Antibody binding to a gammaproteobacterial DNA-binding protein

The target was a DNA-binding protein from Gammaproteobacteria: MSKDKWNLDLCGIALFAEMCGVTYDEAAQWAEDGTVPSIQMGCFRMINLARFRDDMDRGKTIFRAGGYGDD

The starting antibody Fv, numbered sequentially along each chain: VH: QVQLQQPGTELVKPGASVKLSCKASGYTFTSYAIHWVKQRPGQGLEWIGHIFPLYDFVNYNEKFKRMATLTVDKSSSTAYMQLSSLTSEDSAVYYCARRSERGDGYFQYWGQGTSVTVSS VL: EIQMTQTTSSLSASLGDRVTISCRASQDISNYLNWYQQKPDGTVKLLIYYASNLQSGVPSRFSGSGSGTDYSLTISNLEQEDIATYFCQQGKNGIVTFGGGTKLEIK

This is the structural model for those sequences.
């Protein structure tokens, strides 16, 4: 991937919850507290699915609150 | 309107494999996970895992990870579960189920179940 | 993982009775507790979701209650068609677990 381009695959909270098998409220909490990577787009928060998949493909198996904050 | 259709019975020899089907209709197949549940005769229900068809994303109960494989065929709106190296303990009814549109963690839609008998 | 316990595996009652089936979680499940009915022919149907909400088409004699770790299904005015096995299920944290079931018989 070029470092000059952000390759973004965004997923709504509801669809992400369905994919992971969790509730909407759990997925929303994960996005809010940084357990999963997300982007605020106006009044909607979207999962950064591309980053989520990349991290899993690199072997990440543990997701904790604060893991995807500003760092 | 949402329907999950499963064949009624499968007879299988010990050590063999079986591929169970769950044909979905009445909704957008790729937008909802299909969950699989096992019930031995006279026993409770055990969750096996789920597959999310849009991305082929699979999550397994660790207990079943070595013998169950979940796949989908998007063109036919059909989910599959392959069970391998079957023993008599695998004789059970196997259900497919889908969650509600609300995403609240409950199974609103159930297949009729496939009864698998493993006998020599 | 969250374990679900239904301590009563079998229950006999008379037509018209009020019965209560209990379900306990090994940890707080924040009302993500559902109840299912399995008829003798194997058909499974959702009765109650999110601890207390009655699913559309389910008779009002069914109700759910509880919170935290302790939940109950109540069937008032028991009818012949209520012969079934009843399961609780938690859907918190992406791992699904069911209670062992309570078989209800009419004596």
């Amino acid at each position: 991937m070029s470092k000059d381009k952000w390759n973004l695959d965004l997923c709504g909270i509801a669809l992400f919850a369905e994919m992971c098998g969790v509730t909407y409220d759990e997925a929303a909490q994960w996005a809010e507290d940084g357990t999963v990577p997300s982007i605020q787009m106006g009044c909607f928060r979207m999962i950064n699915l591309a980053r989520f998949r990349d991290d899993m493909d690199r072997g990440k198996t543990i997701f904790r609150a604060g893991g995807y904050g500003d760092d | 309107q949402v329907q999950l259709q499963q064949p009624g019975t499968e007879l299988v020899k010990p050590g063999a494999s079986v591929k169970l089907s769950c044909k979905a209709s009445g909704y957008t197949f790729t937008s909802y996970a299909i969950h699989w549940v096992k019930q031995r005769p006279g026993q409770g229900l055990e969750w096996i895992g789920h597959i999310f068809p849009l991305y082929d994303f699979v999550n397994y109960n660790e207990k079943f990870k070595r013998m169950a494989t979940l796949t989908v065929d998007k063109s036919s709106s059909t989910a599959y579960m392959q069970l391998s190296s079957l023993t008599s303990e695998d004789s059970a009814v196997y259900y497919c189920a889908r969650r509600s549109e609300r995403g609240d963690g409950y199974f609103q839609y159930w297949g009729q179940g496939t009864s698998v008998t493993v006998s020599s | 993982e969250i374990q679900m316990t239904q301590t009563t595996s079998s229950l006999s009652a008379s037509l018209g009775d009020r019965v209560t089936i209990s379900c306990r979680a090994s940890q707080d499940i924040s009302n993500y507790l559902n109840w299912y009915q399995q008829k003798p022919d194997g058909t499974v149907k959702l009765l109650i979701y999110y601890a207390s909400n009655l699913q559309s088409g389910v008779p009002s004699r069914f109700s759910g209650s509880g919170s935290g770790t302790d939940y109950s299904l109540t069937i008032s005015n028991l009818e012949q068609e209520d012969i079934a096995t009843y399961f609780c299920q938690q859907g918190k944290n992406g791992i699904v677990t069911f209670g062992g079931g309570t078989k209800l018989e009419i004596k």

All structures and binding effects described here were predicted by computation, not measured.

Variant 1. With heavy Tyr55Phe and heavy Phe57Tyr, predicted engagement of the target waned sharply. In CDR-H2, Tyr55 had rested against target Met19 and Leu49, and Phe57 against target Met19 and Met56. The edits removed a hydroxyl from one ring and added one to the other, but no reliable complex emerged to show which mattered. The starting sequence remained the working design.

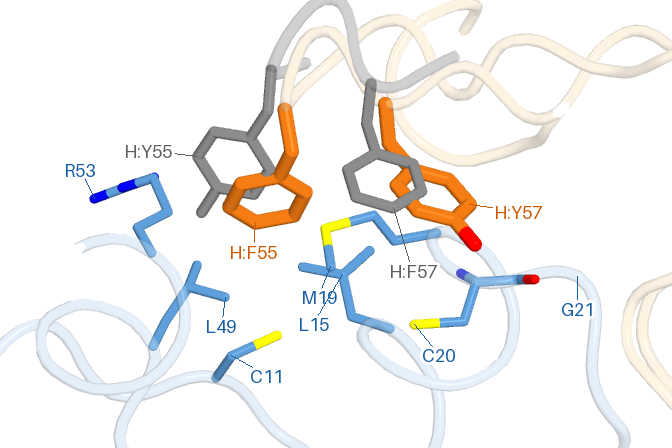
Heavy Tyr55Phe and Phe57Tyr overlaid on the earlier pose near target Met19 and Leu49, with old side chains gray, new ones orange and target residues blue. Dashes in these pictures mark polar contacts in a single prediction; the description keeps to bonds found in a majority of the models.

Variant 2. Given heavy Tyr32His and light Lys92Met, the variant was expected to surpass the working design in binding. Heavy Tyr32 had packed against target Glu18, which histidine only grazed. Light residue 92 stayed marginal to target Glu26, and heavy Arg99 lost its packing on target Gly21. These contacts did not explain the gain. Both edits were carried forward.

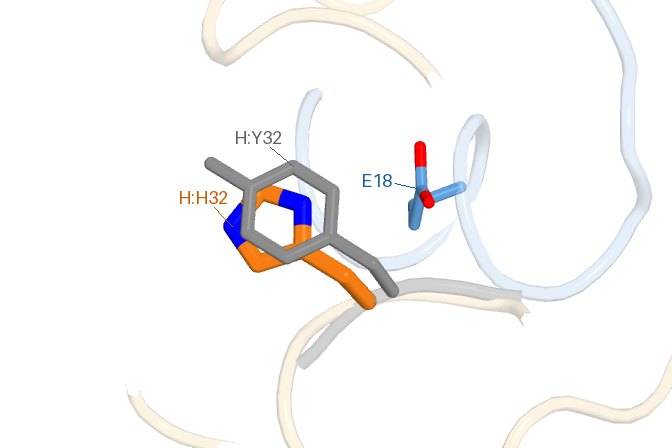
Heavy Tyr32His beside target Glu18.

Variant 3. Due to heavy His50Arg and heavy Tyr55Phe, the modelled interaction was severely undermined. His50 had hydrogen-bonded to the backbone of target Met19, which Tyr55 also touched. The longer arginine may not have fitted, or the tyrosine hydroxyl may have been missed; the complex was too uncertain to tell. Neither edit was kept.

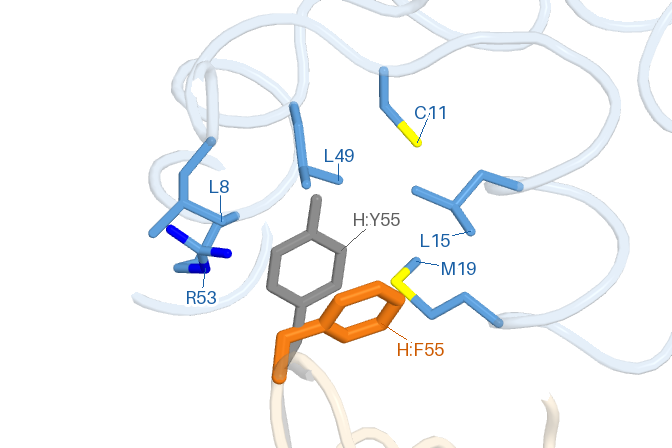
Heavy Tyr55Phe overlaid on the earlier pose near target Leu15, Met19 and Leu49.

Variant 4. According to the prediction, the variant with heavy Phe57Leu and heavy Arg102His bound far worse than the working design. No dependable pose was found. Arg102, in CDR-H3, had only brushed target Tyr24, whereas Phe57 had covered target Met19 and Met56. Methionines pack well against aromatic faces, so losing the ring was a plausible but unproven cause. Both edits were dropped.

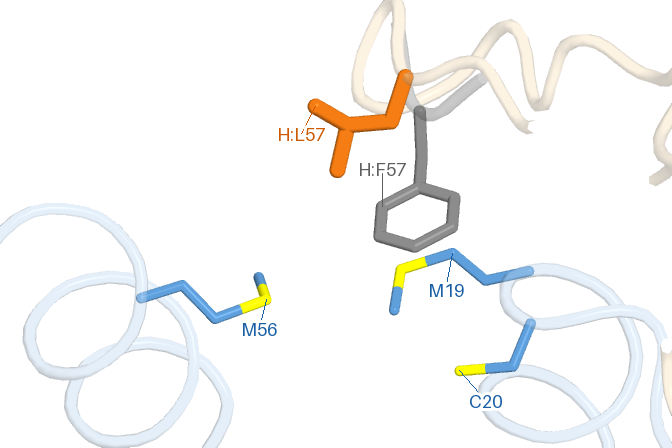
Heavy Phe57Leu overlaid on the earlier pose near target Met19, Cys20 and Met56.

Variant 5. With heavy Tyr55His and heavy Arg99Glu, predicted engagement fell steeply. Arg99 had formed a salt bridge with target Glu18 and hydrogen bonds to the backbone of target Gly21 and Val22. Glutamate would bring a like charge to Glu18, while histidine offered less hydrophobic surface to target Met19 and Leu49. Either could explain the lack of a credible pose, and neither was retained.

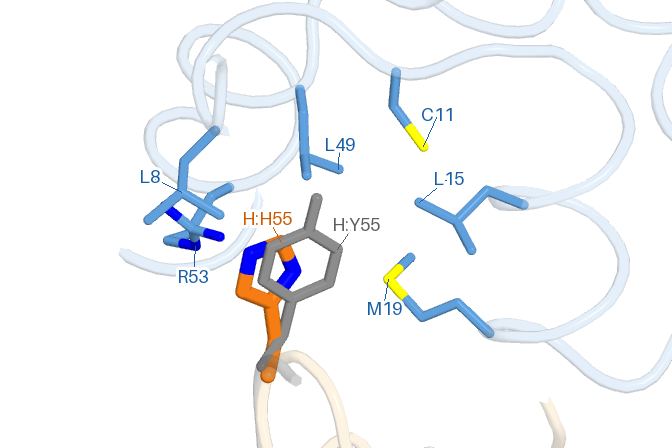
Heavy Tyr55His overlaid on the earlier pose near target Met19 and Leu49.

Variant 6. Given light Gly91Ile and light Asn93Gly, the variant was expected roughly to equal the working design. In CDR-L3, Gly91 had skimmed target Gly21, and isoleucine added only faint contact with target Thr23 and Glu26. Residue 93 kept its hydrogen bond to Glu26, a backbone bond that glycine could also make. Heavy Arg99 regained packing on target Gly21, while light Tyr32 lost a hydrogen bond to target Asp25. The working design was unchanged.

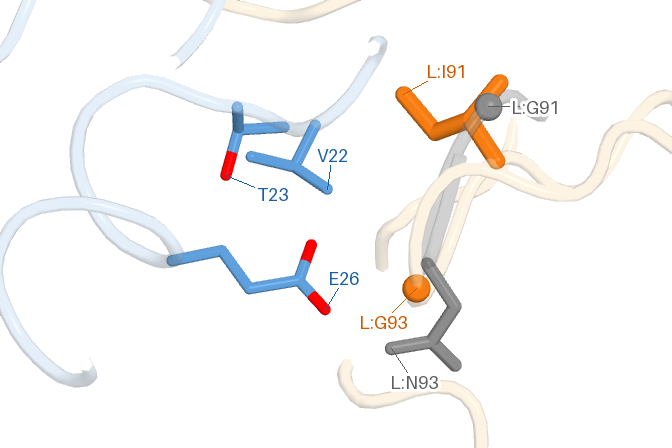
Light Asn93Gly and Gly91Ile near target Val22, Thr23 and Glu26.

Variant 7. Due to heavy Phe52Ala and heavy Asp104Asn, the predicted interaction was greatly weakened. Phe52 had lain across target Leu15, Glu18 and Met19, on one helix, while Asp104 had scarcely reached target Thr23. Replacing a central ring with a methyl group probably left a gap, although the lost charge could also have contributed. The variant had no trustworthy pose and was discarded.

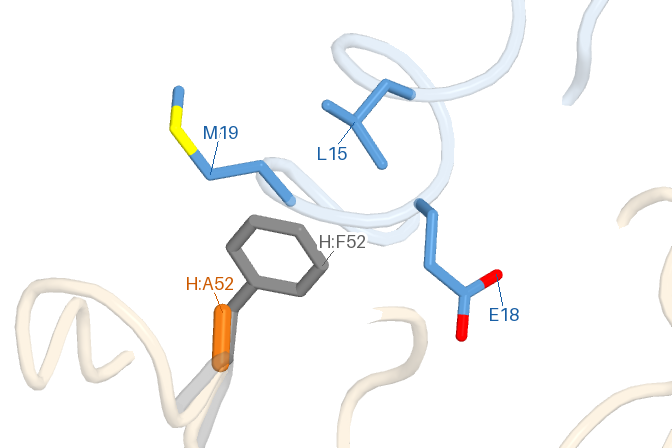
Heavy Phe52Ala overlaid on the earlier pose near target Leu15, Glu18 and Met19.

Variant 8. According to the prediction, the heavy Arg99Phe variant bound much worse than the working design. Phenylalanine could supply neither the salt bridge to target Glu18 nor the hydrogen bonds to the backbone of target Gly21 and Val22. No convincing complex formed, and this lone edit suggested that the site needed arginine's charge and donors more than bulk. Arg99 stayed.

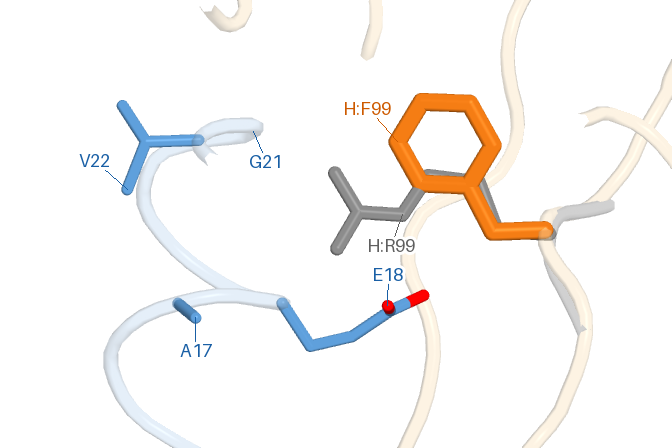
Heavy Arg99Phe overlaid on the earlier pose near target Ala17, Glu18, Gly21 and Val22.

Variant 9. With heavy Leu54Ile, predicted engagement dropped drastically, and the pose became uncertain. Leu54 had made only glancing contact with target Leu15, too little to explain the loss. Isoleucine branches closer to the backbone and may have disturbed the loop carrying heavy Phe52 and Tyr55. Leucine was retained.

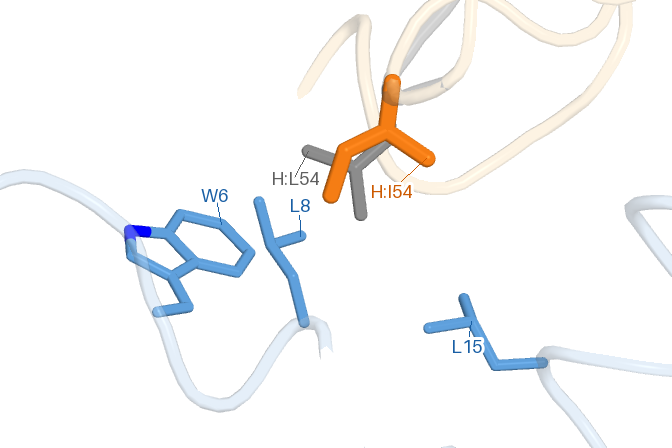
Heavy Leu54Ile overlaid on the earlier pose near target Trp6, Leu8 and Leu15.

Variant 10. Given light Tyr32Gln and light Gly94Thr, the variant was expected to fall far short of the working design. Tyr32, in CDR-L1, had packed on target Thr23 and hydrogen-bonded to target Asp25. Gly94 had sat just beside target Cys20, Gly21 and Val22, where threonine may have crowded the site or strained its own loop. With no reliable pose to separate their effects, the pair was set aside.

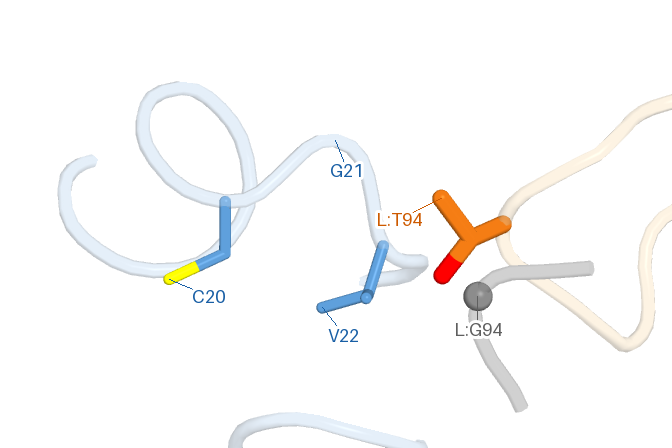
Light Gly94Thr near target Cys20, Gly21 and Val22.

Variant 11. Due to heavy His50Asn and heavy Tyr55Asp, the modelled interaction was badly undermined, leaving no credible pose. The shorter asparagine may have missed the bond His50 made to the backbone of target Met19. Aspartate put a charge where a ring had met hydrophobic target Met19 and Leu49, presumably a poor match. Neither edit was kept.

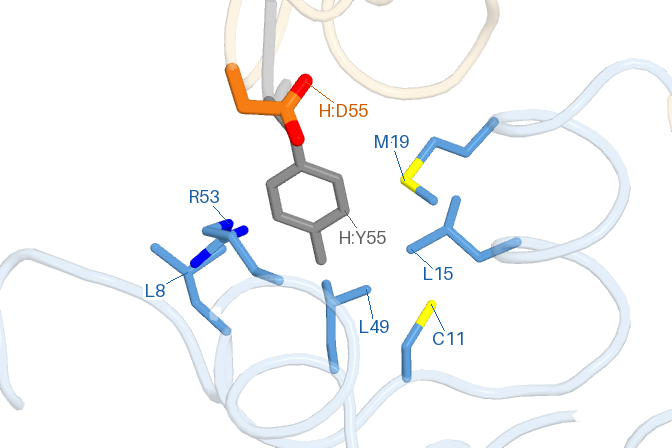
Heavy Tyr55Asp overlaid on the earlier pose near target Leu15, Met19 and Leu49.

Variant 12. According to the prediction, the heavy Arg102Pro variant bound better than the working design. Arginine had hardly touched target Tyr24, whereas proline packed against target Ala14 and Glu18. Heavy Gly103 gained a backbone hydrogen bond to Glu18, heavy Ala33 packed on Glu18, and heavy Arg99 packed on target Gly21 again. A nonpolar residue apparently let CDR-H3 settle against the helix, outweighing the lost bond from light Asn93 to target Glu26. Pro102 joined the working design.

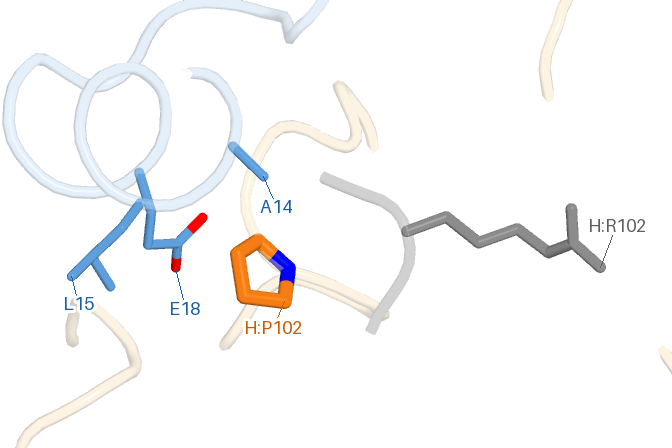
Heavy Arg102Pro near target Ala14, Leu15 and Glu18, with the old binder overlaid on the new pose.

Variant 13. With heavy Asn59Met and heavy Arg99Phe, predicted engagement waned. Methionine packed on target Cys20, which asparagine had only grazed. Phe99 leaned on target Glu18, but the salt bridge and the hydrogen bonds to the backbone of target Ala17, Gly21 and Val22 were gone. Unlike variant 8, this one held a pose, yet packing again seemed a poor substitute for those polar bonds. Both edits were dropped.

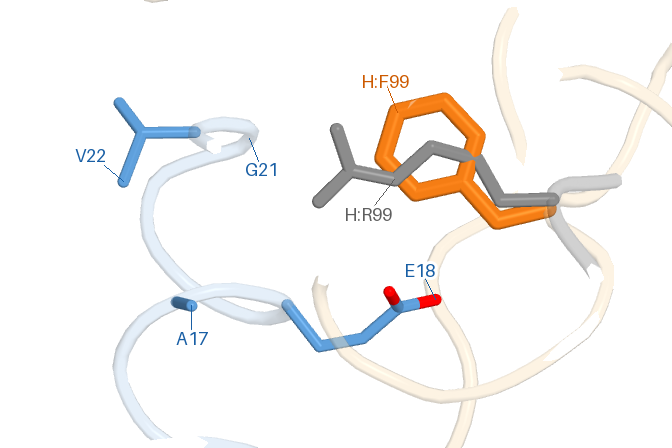
Heavy Arg99Phe near target Ala17, Glu18, Gly21 and Val22.

Variant 14. Given heavy Ala33Pro and heavy Glu101Tyr, the variant was expected to bind far less well than the working design. Ala33 had packed on target Glu18 and hydrogen-bonded to it through its own backbone, and proline has no amide hydrogen to donate. Glu101 had been marginal to Glu18, though a bulky tyrosine could also have interfered. No dependable complex resulted, and neither edit was retained.

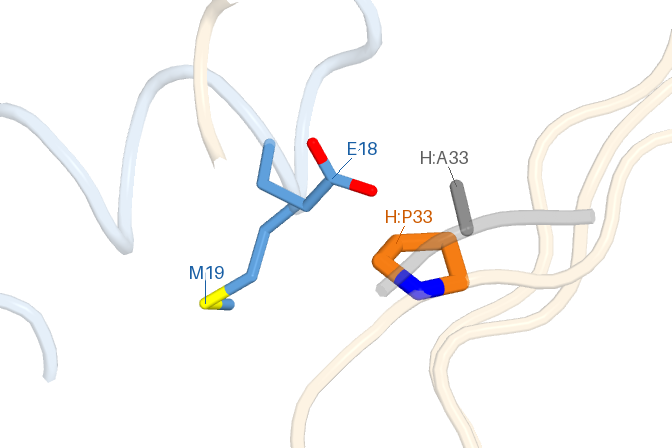
Heavy Ala33Pro near target Glu18 and Met19.

Variant 15. Due to heavy Ser31Asn and light Tyr32Gln, the predicted interaction was reinforced. Heavy residue 31 still only brushed target Leu15 and Glu18. Light Gln32 gave up tyrosine's bond to target Asp25 and most of its contact with target Thr23, while light Asn93 recovered its backbone bond to target Glu26. These contacts did not clearly explain the gain. Both edits were carried forward, and the tolerance of glutamine pointed toward light Gly94Thr as the trouble in variant 10, although the background had also changed.

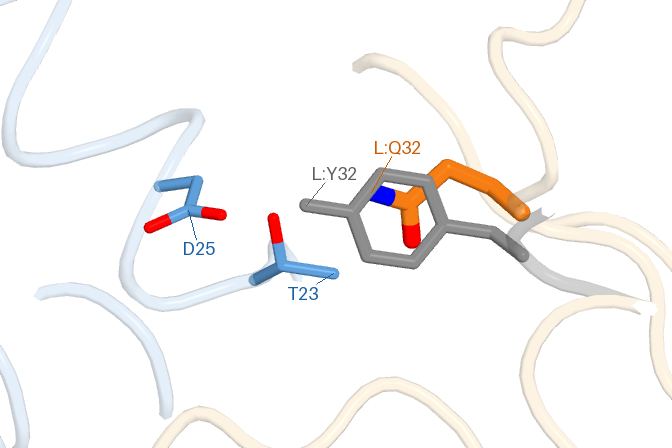
Light Tyr32Gln near target Thr23 and Asp25.

Variant 16. According to the prediction, the variant with heavy Asn31Arg and heavy Pro102Met bound about as well as the working design. Arg31 packed on target Leu15, which asparagine had merely skimmed. Met102 kept proline's contacts with target Ala14 and Glu18 and added Leu15, while heavy Ala33 lost its packing on Glu18. This suggested that nonpolar packing at 102 mattered more than proline's rigidity. The working design stood.

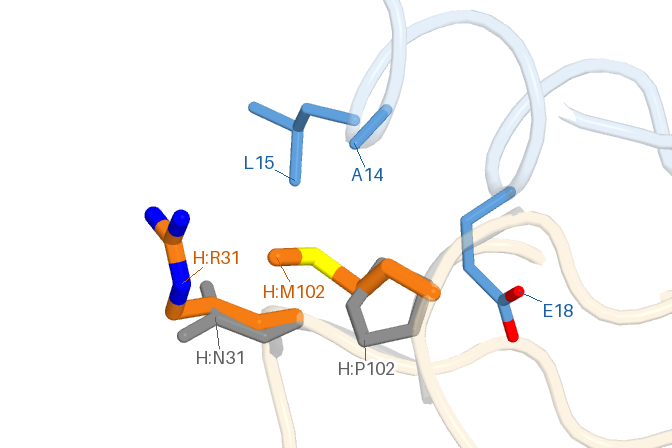
Heavy Pro102Met and Asn31Arg near target Ala14, Leu15 and Glu18.

Variant 17. With heavy His32Asn and heavy Pro102Arg, predicted engagement weakened. Asn32 hydrogen-bonded to and packed on target Glu18, which histidine had only grazed. However, Arg102 made no lasting target contact, heavy Gly103 lost its bonds to target Glu18 and Tyr24, and heavy Ala33 lost its packing on Glu18. Read alongside variant 12, this implicated the return of arginine. Neither edit was kept.

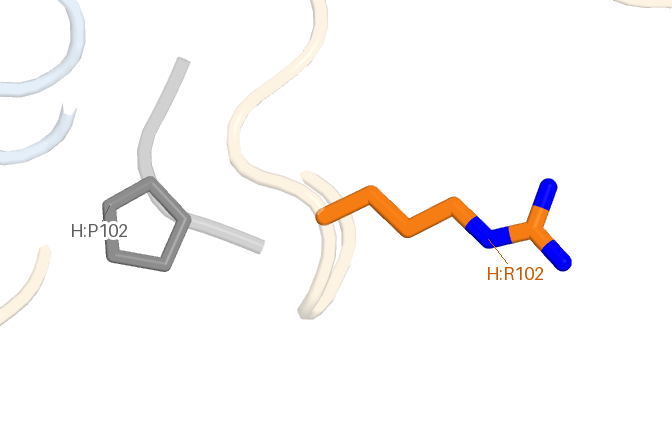
Heavy Pro102Arg, with the old binder overlaid on the new pose and no target residue near enough to draw.

The best design was variant 15, carrying heavy Ser31Asn, Tyr32His and Arg102Pro with light Tyr32Gln and Lys92Met. It was predicted to bind far better than the starting antibody, through an interface modelled with moderate confidence.

Its sequence was: VH: QVQLQQPGTELVKPGASVKLSCKASGYTFTNHAIHWVKQRPGQGLEWIGHIFPLYDFVNYNEKFKRMATLTVDKSSSTAYMQLSSLTSEDSAVYYCARRSEPGDGYFQYWGQGTSVTVSS VL: EIQMTQTTSSLSASLGDRVTISCRASQDISNQLNWYQQKPDGTVKLLIYYASNLQSGVPSRFSGSGSGTDYSLTISNLEQEDIATYFCQQGMNGIVTFGGGTKLEIK

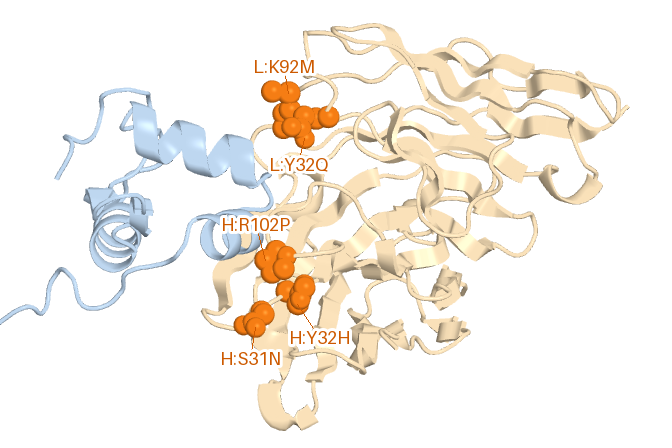
The whole final complex, with the target pale blue, the binder pale orange and side chains that differ from the start as orange spheres.

The predictions favored a binder that surrounded target Glu18 and Met19. On the polar side, they favored arginine at heavy 99, pairing with Glu18 and bonding to the backbone of target Ala17, Gly21 and Val22, supported by backbone bonds to Glu18 from heavy Ala33 and Gly103. At heavy 102 they favored a nonpolar side chain, proline or possibly methionine, against target Ala14 and Glu18.

Around target Met19, they favored keeping heavy His50 for its hydrogen bond, and aromatic heavy Phe52, Tyr55 and Phe57 for a hydrophobic patch that extended to target Leu15, Leu49 and Met56. These four were changed only in paired edits, so their individual roles remained inferred. The light chain contributed less, chiefly a backbone bond from residue 93 to target Glu26.

The clearest things to avoid were phenylalanine at heavy 99, arginine at heavy 102 and isoleucine at heavy 54. Paired edits also cautioned against an acid at heavy 55 or 99, smaller replacements for the CDR-H2 rings, proline at heavy 33 and threonine at light 94.